A tyrosine in a loop of the target, a HEPN domain-containing protein from Streptomycetaceae, meets both chains of the antibody Fv examined here. All structures and outcomes below come from computational prediction, with no binding measured.

Target sequence: MSSFNEVANLRATEVQVLTEAKKTLGAVYLVGYVVECRLKHFLQLNGIPFPRSGREGHNLRGLWQSTGFTKPYGHPSLFIEHWDTELRYRIALPAGVDAEDLLQGGQQLAGWVATRIRQSGSRAGSRRRRQR

Starting Fv, numbered sequentially along each chain: VH: QVQLKESGPGLVAPSQSLSITCTVSGFSLTSYSIHWVRQPPGKGLEWLGIIWVDGDTNYDSALMSRLSISKDNSKSQVFLKMNSLQSTDTAMYYCASMLEKTLKGMEYWGQGTLVTVSA VL: DVLMTQTPLSLPVSLGDQASISCRSSQIPQFKYGNQNFEWYLQKPGQSPKLLIYKISKRASGVPDRFSGSGSGTDFTLKISGVEAEDLGVYYCFQGYFEYLTFGGGTQLEIK

In silico complex, binder last:
């Protein structure tokens, strides 16, 4: 069984392909799963319970709240607000919501969470030796 | 017509608490987030915190143990509270609104209220 | 924490000159996609700050096109072509990125 981190990394490469092909709404949809899997990986590494399946398992706002992270300023917060699995049935976003803004927010969020995952592992393994 | 107006205590003694009310009109707190910013006399702008549409808050890390932001959407009011005041908290205090959906920054500002922390 | 280093602190100009103001963030870009939430504000004497530029280069409503913003990564610039008397005051940059929201130290634009 693939880890959440392995799945997230594979989906991130697929997001890159869609982005380069200018398939922005498809990239927005798929980057939400990169974020979901990285949030689940973070929660798992920190022993925090989370919904593994169903509607709540895809609830980015709920997963974010479970991490204890503060609300991210910028396009990442727009992404958390507007992403859900119903995007798979849509050809357009709601009025006033820009797909490029969401894609940028999702990619920034996915990268930021990846950094927090690395810092969490680094603190556990080297906290006494990394006082810089 | 969009307006924000800060109302604060003016003069406050050290170690006491500051309470400032930002009253808004011409827009809804269900669409706009509110930033708090201060400016010590003769100095630059200092970001203090934000209250989001959903009521979540972010604070400046150095001040977060002393700050609290809350709001009442039905009264169109946002509240800043700061505990354990020091003379270095003397400043003009502003509230500023941002349309959360567009992230266009702090479009509208109040005129500010001066708070002086002195014995 | 993130520091915003704004230069110069004072910028004397003659009316009609071009002015250039820089901000540098101590935040090191750790992601391929940089931060787009970078803004410029003008505070005229005795007034509240006013938004000039948002998202690095977009002018706020009513802001003349002599104001232009640019930058990426950690380095950002505001340029004013043909400075007018109403442009005098203190300019502040602002960056918001996740938990880090910070103003620069300010630049006083003043007559030579």
């Amino acid at each position: 069984m693939s880890s959440f981190n392995e799945v997230a990394n594979l989906r991130a490469t697929e997001v890159q392909v869609l982005t380069e092909a200018k398939k922005t709404l498809g990239a927005v949809y798929l980057v939400g799963y990169v974020v979901e899997c990285r949030l689940k990986h973070f929660l798992q590494l920190n022993g925090i319970p989370f919904p593994r399946s169903g509607r709540e398992g895809h609830n980015l706002r709920g997963l974010w709240q479970s991490t204890g992270f503060t609300k991210p300023y910028g396009h990442p917060s727009l992404f958390i607000e507007h992403w859900d699995t119903e995007l798979r049935y849509r050809i357009a976003l709601p009025a006033g919501v820009d797909a490029e803004d969401l894609l940028q927010g999702g990619q920034q969020l996915a990268g930021w969470v990846a950094t927090r995952i690395r810092q969490s592992g680094s603190r556990a393994g080297s906290r006494r030796r990394r006082q810089r | 017509q969009v307006q924000l107006k800060e109302s604060g205590p003016g003069l406050v003694a050290p170690s006491q608490s500051l309470s400032i009310t930002c009253t808004v009109s011409g827009f809804s707190l269900t669409s706009y987030s509110i930033h708090w910013v201060r400016q010590p006399p003769g100095k630059g702008l200092e970001w203090l915190g934000i209250i989001w549409v959903d009521g979540d808050t972010n604070y400046d890390s150095a001040l977060m143990s002393r700050l609290s932001i809350s709001k009442d959407n039905s009264k169109s009011q946002v509240f800043l509270k700061m505990n354990s005041l020091q003379s270095t908290d003397t400043a003009m205090y502003y509230c500023a609104s941002m349309l959360e959906k567009t992230l266009k920054g702090m479009e509208y500002w109040g005129q500010g209220t001066l708070v002086t922390v002195s014995a | 924490d993130v520091l915003m280093t704004q230069t110069p602190l004072s910028l004397p100009v003659s009316l009609g000159d071009q002015a250039s103001i820089s901000c540098r963030s101590s935040q090191i870009p750790q992601f391929k996609y940089g931060n787009q939430n970078f803004e410029w504000y003008l505070q005229k004497p005795g007034q509240s700050p006013k938004l000039l530029i948002y998202k690095i280069s977009k002018r706020a409503s009513g802001v003349p096109d002599r104001f232009s913003g640019s930058g990426s990564g950690t380095d950002f610039t505001l340029k004013i072509s043909g400075v007018e008397a109403e442009d005098l005051g203190v300019y502040y940059c602002f960056q918001g990125y996740f938990e880090y929201l910070t103003f620069g130290g300010g630049t006083q634009l003043e007559i030579k």

That tyrosine, target Tyr73, lies against heavy-chain His35, Trp52 and Met98 and light-chain Asn37 and Leu101. Salt bridges join heavy-chain Asp54 to target Lys71, and light-chain Lys55 and Glu99 to target Asp101 and Arg116, respectively. Each mutant derives from the incumbent, the best design so far.

Light-chain Q30D replaces a CDR-L1 glutamine that grazes target Thr115. With this swap, the modelled complex seems more tightly bound, and the mutant becomes the incumbent. Asp30 only brushes target Gly111, Trp112 and Thr115, so the contacts do not explain the gain.

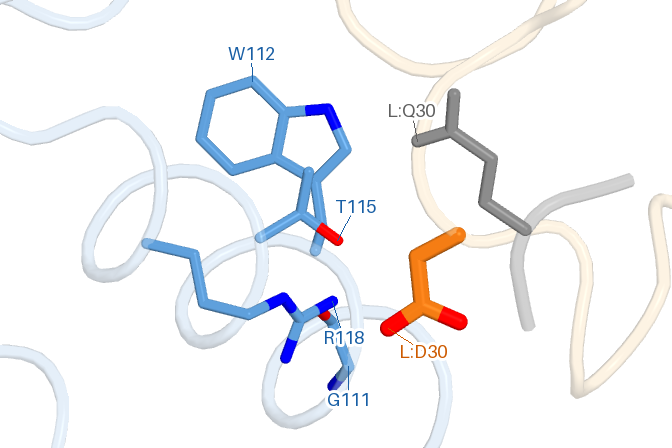
Light-chain Q30D beside target Gly111, Trp112 and Thr115, with the old side chain gray, the new one orange and target residues blue. In every panel, a dashed line is a polar contact in that particular model; only those that persist from model to model count as bonds in the text.

Light-chain G34L and G96T replace a CDR-L1 glycine whose backbone hydrogen-bonds to target Gln108 and a CDR-L3 glycine that skims target Tyr73. The mutant's predicted binding falls far below the incumbent's. Neither new residue can be placed reliably. One or both positions may need glycine's small size or backbone freedom.

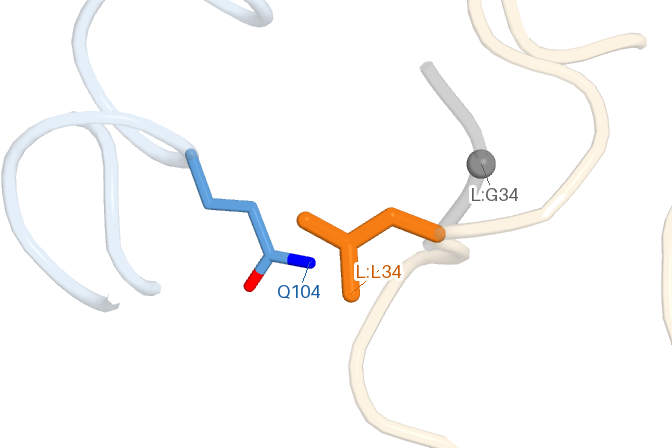
Light-chain G34L near target Gln104, with the mutant laid onto the earlier pose.

Heavy-chain N58S changes a CDR-H2 asparagine hydrogen-bonded to the target Lys71 backbone, while light-chain F98W enlarges a CDR-L3 ring seated among target Trp64, Pro72, Pro76, Gln108, Leu109 and Trp112. The computed effect on binding, judged against the incumbent, is a large reduction. The Fv shifts and Ser58 finds no stable partner. Light-chain Trp98 keeps a backbone hydrogen bond with target Tyr73 but loses Trp64, possibly because it fits the pocket poorly.

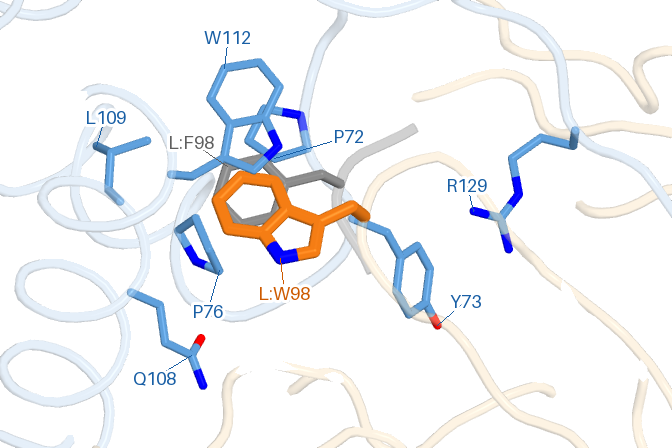
Light-chain F98W among target Pro72, Tyr73, Pro76, Leu109 and Trp112.

Light-chain P29I and D30E alter CDR-L1 neighbours that both lightly touch target Thr115. With these swaps, the modelled complex seems more loosely bound than the incumbent. Neither new residue holds a contact, perhaps because the loop needs proline's rigidity or aspartate's shorter reach.

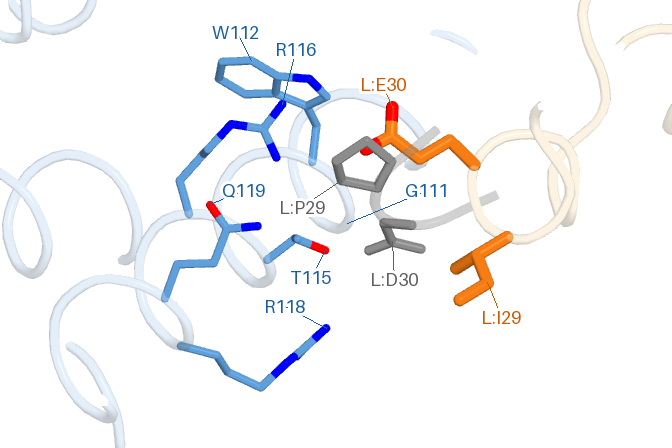
Light-chain P29I and D30E near target Trp112, Thr115 and Gln119.

Light-chain E99D shortens the CDR-L3 acid that pairs with target Arg116. The mutant's predicted binding parallels that of the incumbent, which stays. Asp99 gives up the salt bridge and merely grazes target Thr70, suggesting that this ion pair contributes little.

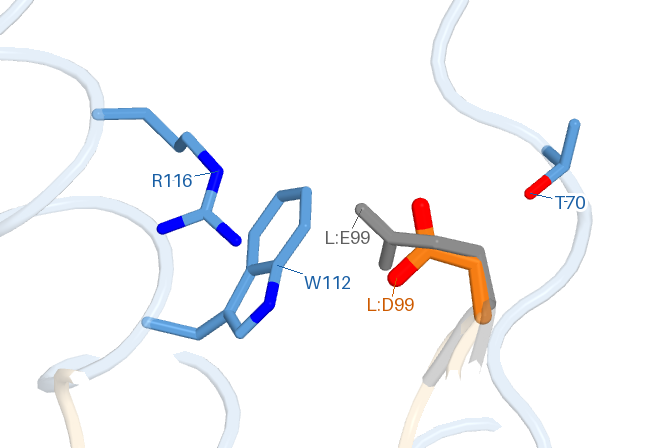
Light-chain E99D with target Thr70, Trp112 and Arg116.

Heavy-chain N58S, at the asparagine bonded to target Lys71, now accompanies light-chain Y100R, at a CDR-L3 tyrosine that skims target Arg116. The computed effect on binding is neutral, and neither swap is kept. Ser58 brushes target Thr70 and Lys71, while Arg100 brings a like charge near target Arg116, which loses its salt bridge. New contacts elsewhere, including a hydrogen bond from light-chain Asp30 to target Thr115, may compensate.

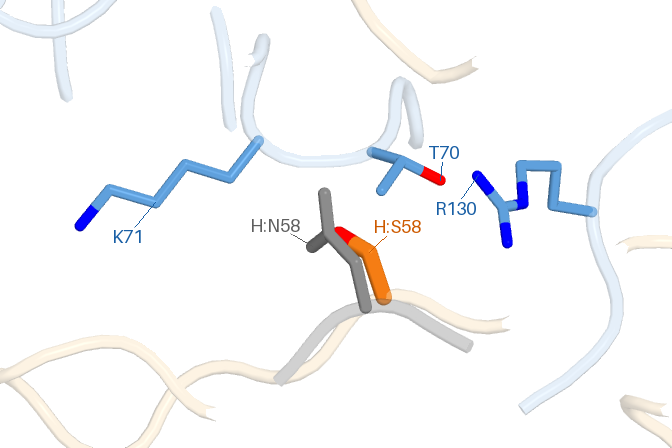
Heavy-chain N58S beside target Thr70 and Lys71.

Heavy-chain N58D alone turns that same hydrogen-bonding amide into an acid. With this swap, the modelled complex seems far more loosely bound than the incumbent. Asp58 makes only glancing contact with target Thr70 and Lys71. Since serine also loses the bond in a neutral mutant, the likelier problem is added negative charge near heavy-chain Asp54 and Asp56.

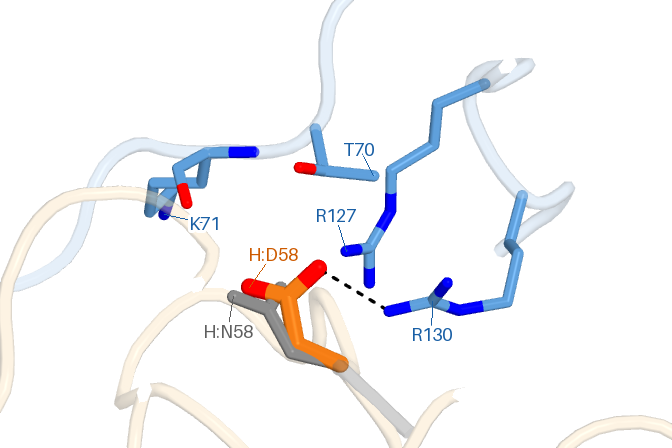
Heavy-chain N58D with target Thr70, Lys71, Arg127 and Arg130.

Heavy-chain D56W and light-chain Q36T replace residues resting on target Lys71 and Gln104, respectively. The mutant's predicted binding matches the incumbent's, and it is set aside. Trp56 spans target Trp64, Gln65 and Lys71, and Thr36 hydrogen-bonds to target His75, Gln104 and Gln108. The added contacts bring no net gain, although the swaps could offset each other.

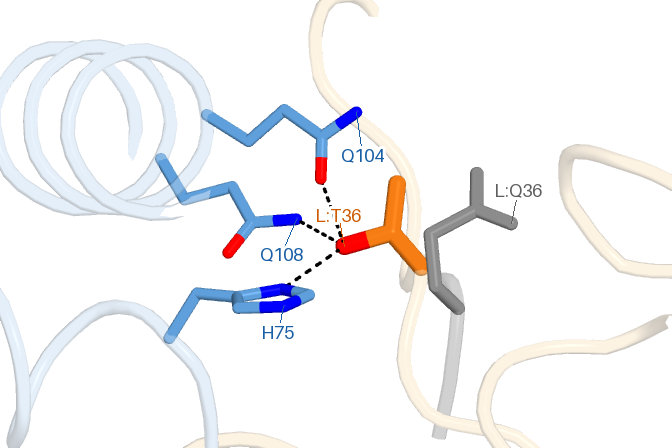
Light-chain Q36T with target His75, Gln104 and Gln108.

Heavy-chain N58Q lengthens the amide bonded to target Lys71, and light-chain K55H replaces a CDR-L2 lysine that, in the incumbent, only skirts target His75 and Asp101. The computed effect on binding is a reduction. Gln58 rests on target Thr70 and His55 on target His75. The Fv moves, drawing heavy-chain Leu103 off target Gly74 and His75, which may outweigh contacts gained elsewhere in CDR-H3.

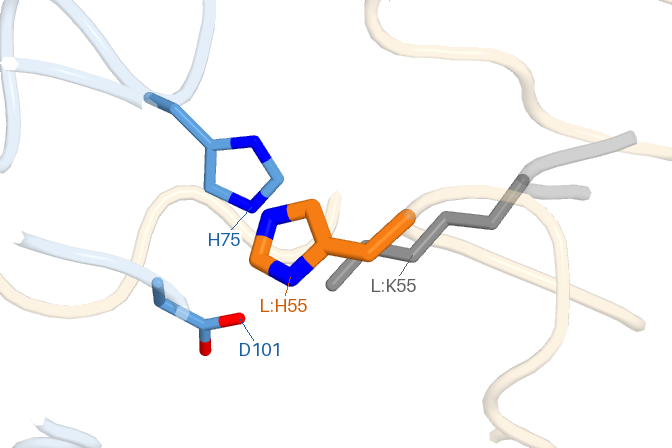
Light-chain K55H near target His75 and Asp101.

Heavy-chain N58Y puts a ring in place of the asparagine bonded to target Lys71, and light-chain Y33F removes the hydroxyl from a ring lying on target Gln107 and Gln108. With both, the modelled complex seems more loosely bound than the incumbent. Tyr58 meets target Thr70, and Phe33 meets target Gln108 and Gly111. Heavy-chain Asp56 loses target Lys71, so a disturbed CDR-H2 may contribute.

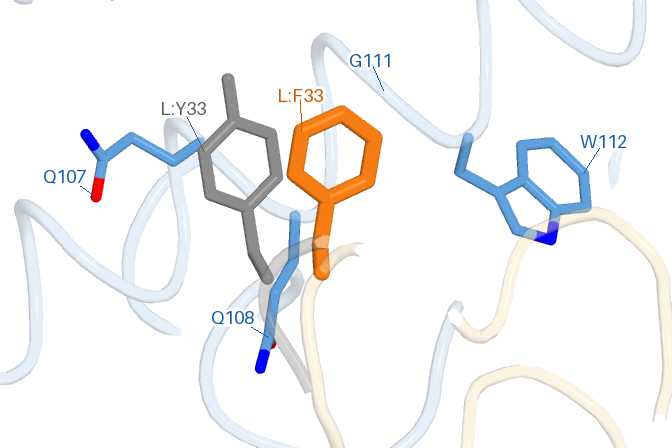
Light-chain Y33F beside target Gln107, Gln108 and Gly111.

Heavy-chain I50R replaces a CDR-H2 isoleucine lying against target Tyr73. In predicted binding, the mutant greatly underperforms the incumbent. Arg50 still touches that tyrosine and adds a hydrogen bond to the target Lys71 backbone, but confining a long, charged side chain here probably costs more than the bond returns.

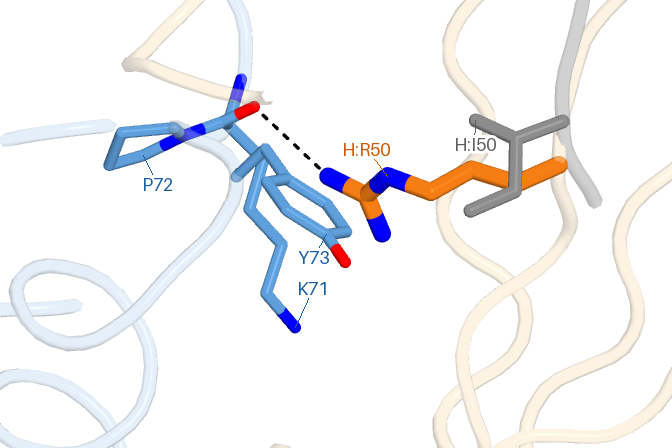
Heavy-chain I50R with target Lys71, Pro72 and Tyr73.

Heavy-chain M98E replaces the CDR-H3 methionine against target Tyr73, and light-chain Q36T again replaces the CDR-L1 glutamine on target Gln104. The computed effect on binding is an improvement, and both swaps enter the incumbent. Each new residue keeps its predecessor's partner and adds a hydrogen bond to it, while light-chain Asn37 gains one to target His75. Glutamate plausibly suits the tyrosine hydroxyl, though neither swap is tested alone.

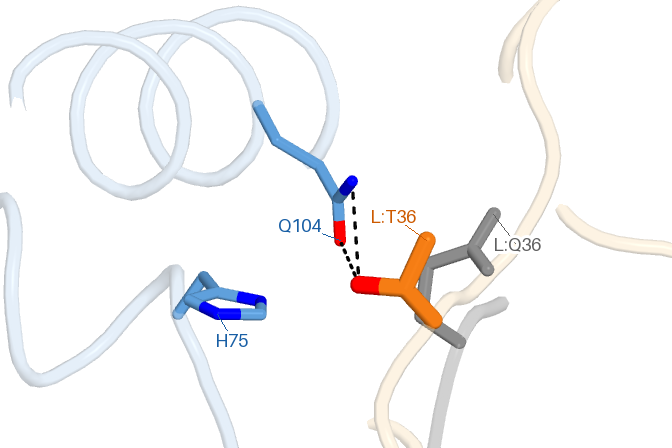
Light-chain Q36T beside target His75 and Gln104.

Light-chain F31D and N35S replace a CDR-L1 ring lying across target Gln104, Gln107 and Gln108 and an asparagine hydrogen-bonded to Gln108. In predicted binding, the mutant outperforms the incumbent and succeeds it. Asp31 contacts target Gln107 and Gln108, and Ser35 contacts target Gln104 and Gln108, while heavy-chain Asn58 loses its hydrogen bond. Small polar side chains may better suit this glutamine-rich helix face.

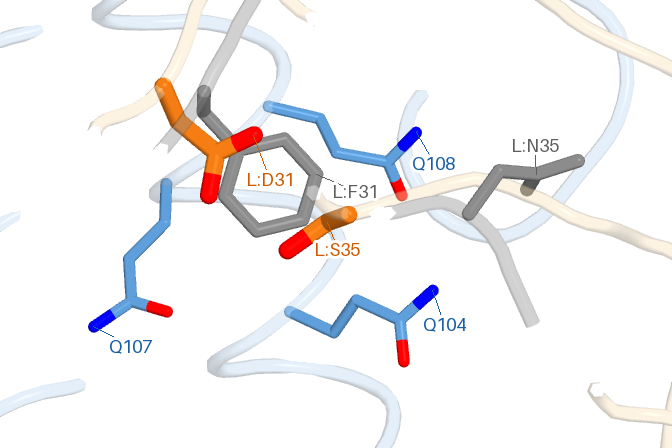
Light-chain F31D and N35S with target Gln104, Gln107 and Gln108.

Heavy-chain W52D removes a CDR-H2 ring pressed against target Lys71 and Tyr73, and light-chain Y97W enlarges a CDR-L3 ring that grazes target Tyr73, Gln108 and Trp112. The computed effect on binding, judged against the incumbent, is a large reduction. Asp52 forms a salt bridge with target Lys71, and Trp97 rests on target Trp112. Lost aromatic cover for target Tyr73 may matter, as may the parting of light-chain Phe98 from target Trp64.

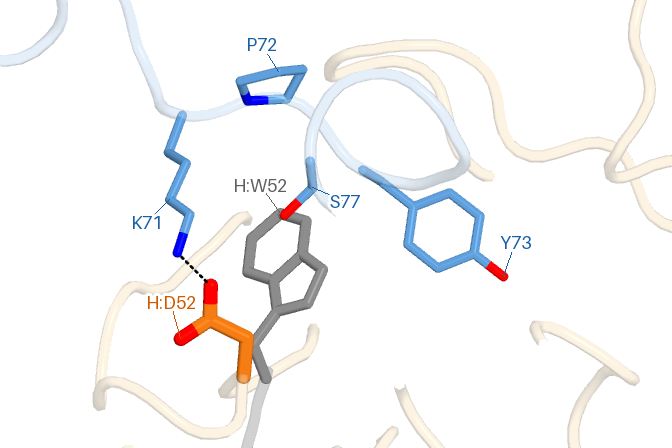
Heavy-chain W52D near target Lys71, Pro72 and Tyr73.

The best design carries heavy-chain M98E and light-chain Q30D, F31D, N35S and Q36T. It is predicted to bind far better than the starting Fv, through a confidently modelled interface.

Final sequence: VH: QVQLKESGPGLVAPSQSLSITCTVSGFSLTSYSIHWVRQPPGKGLEWLGIIWVDGDTNYDSALMSRLSISKDNSKSQVFLKMNSLQSTDTAMYYCASELEKTLKGMEYWGQGTLVTVSA VL: DVLMTQTPLSLPVSLGDQASISCRSSQIPDDKYGSTNFEWYLQKPGQSPKLLIYKISKRASGVPDRFSGSGSGTDFTLKISGVEAEDLGVYYCFQGYFEYLTFGGGTQLEIK

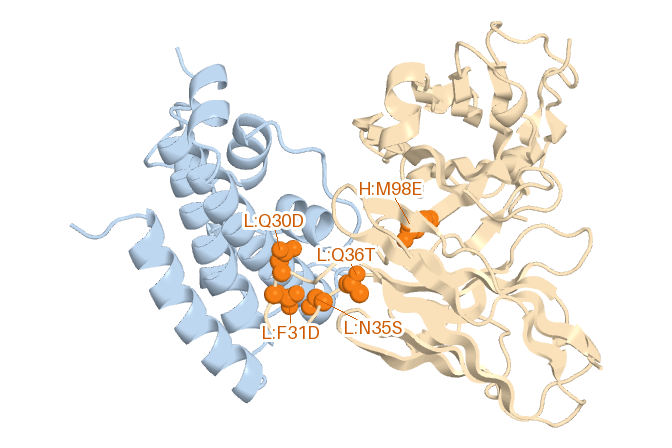
The final complex, with the target pale blue, the Fv pale orange and side chains that differ from the start as orange spheres.

Against this target, the predictions favor enclosing Tyr73 with heavy-chain Ile50 and Trp52 and light-chain Leu101, with a hydrogen-bonding glutamate at heavy-chain position 98. They favor keeping light-chain Phe98 in the largely hydrophobic pocket by target Trp64 and Trp112, heavy-chain Asp54 and Asn58 by target Thr70 and Lys71, and heavy-chain Leu103 on target Gly74 and His75. Along the target helix from Gln104 to Thr115, they favor short polar side chains at light-chain positions 30, 31, 35 and 36.

They disfavor arginine at heavy-chain position 50 and aspartate at 58. Less certainly, because the swaps come in pairs, they also disfavor larger residues at heavy-chain position 58 and light-chain positions 34, 96 and 98. An extra hydrogen bond or salt bridge does not by itself ensure tighter predicted binding.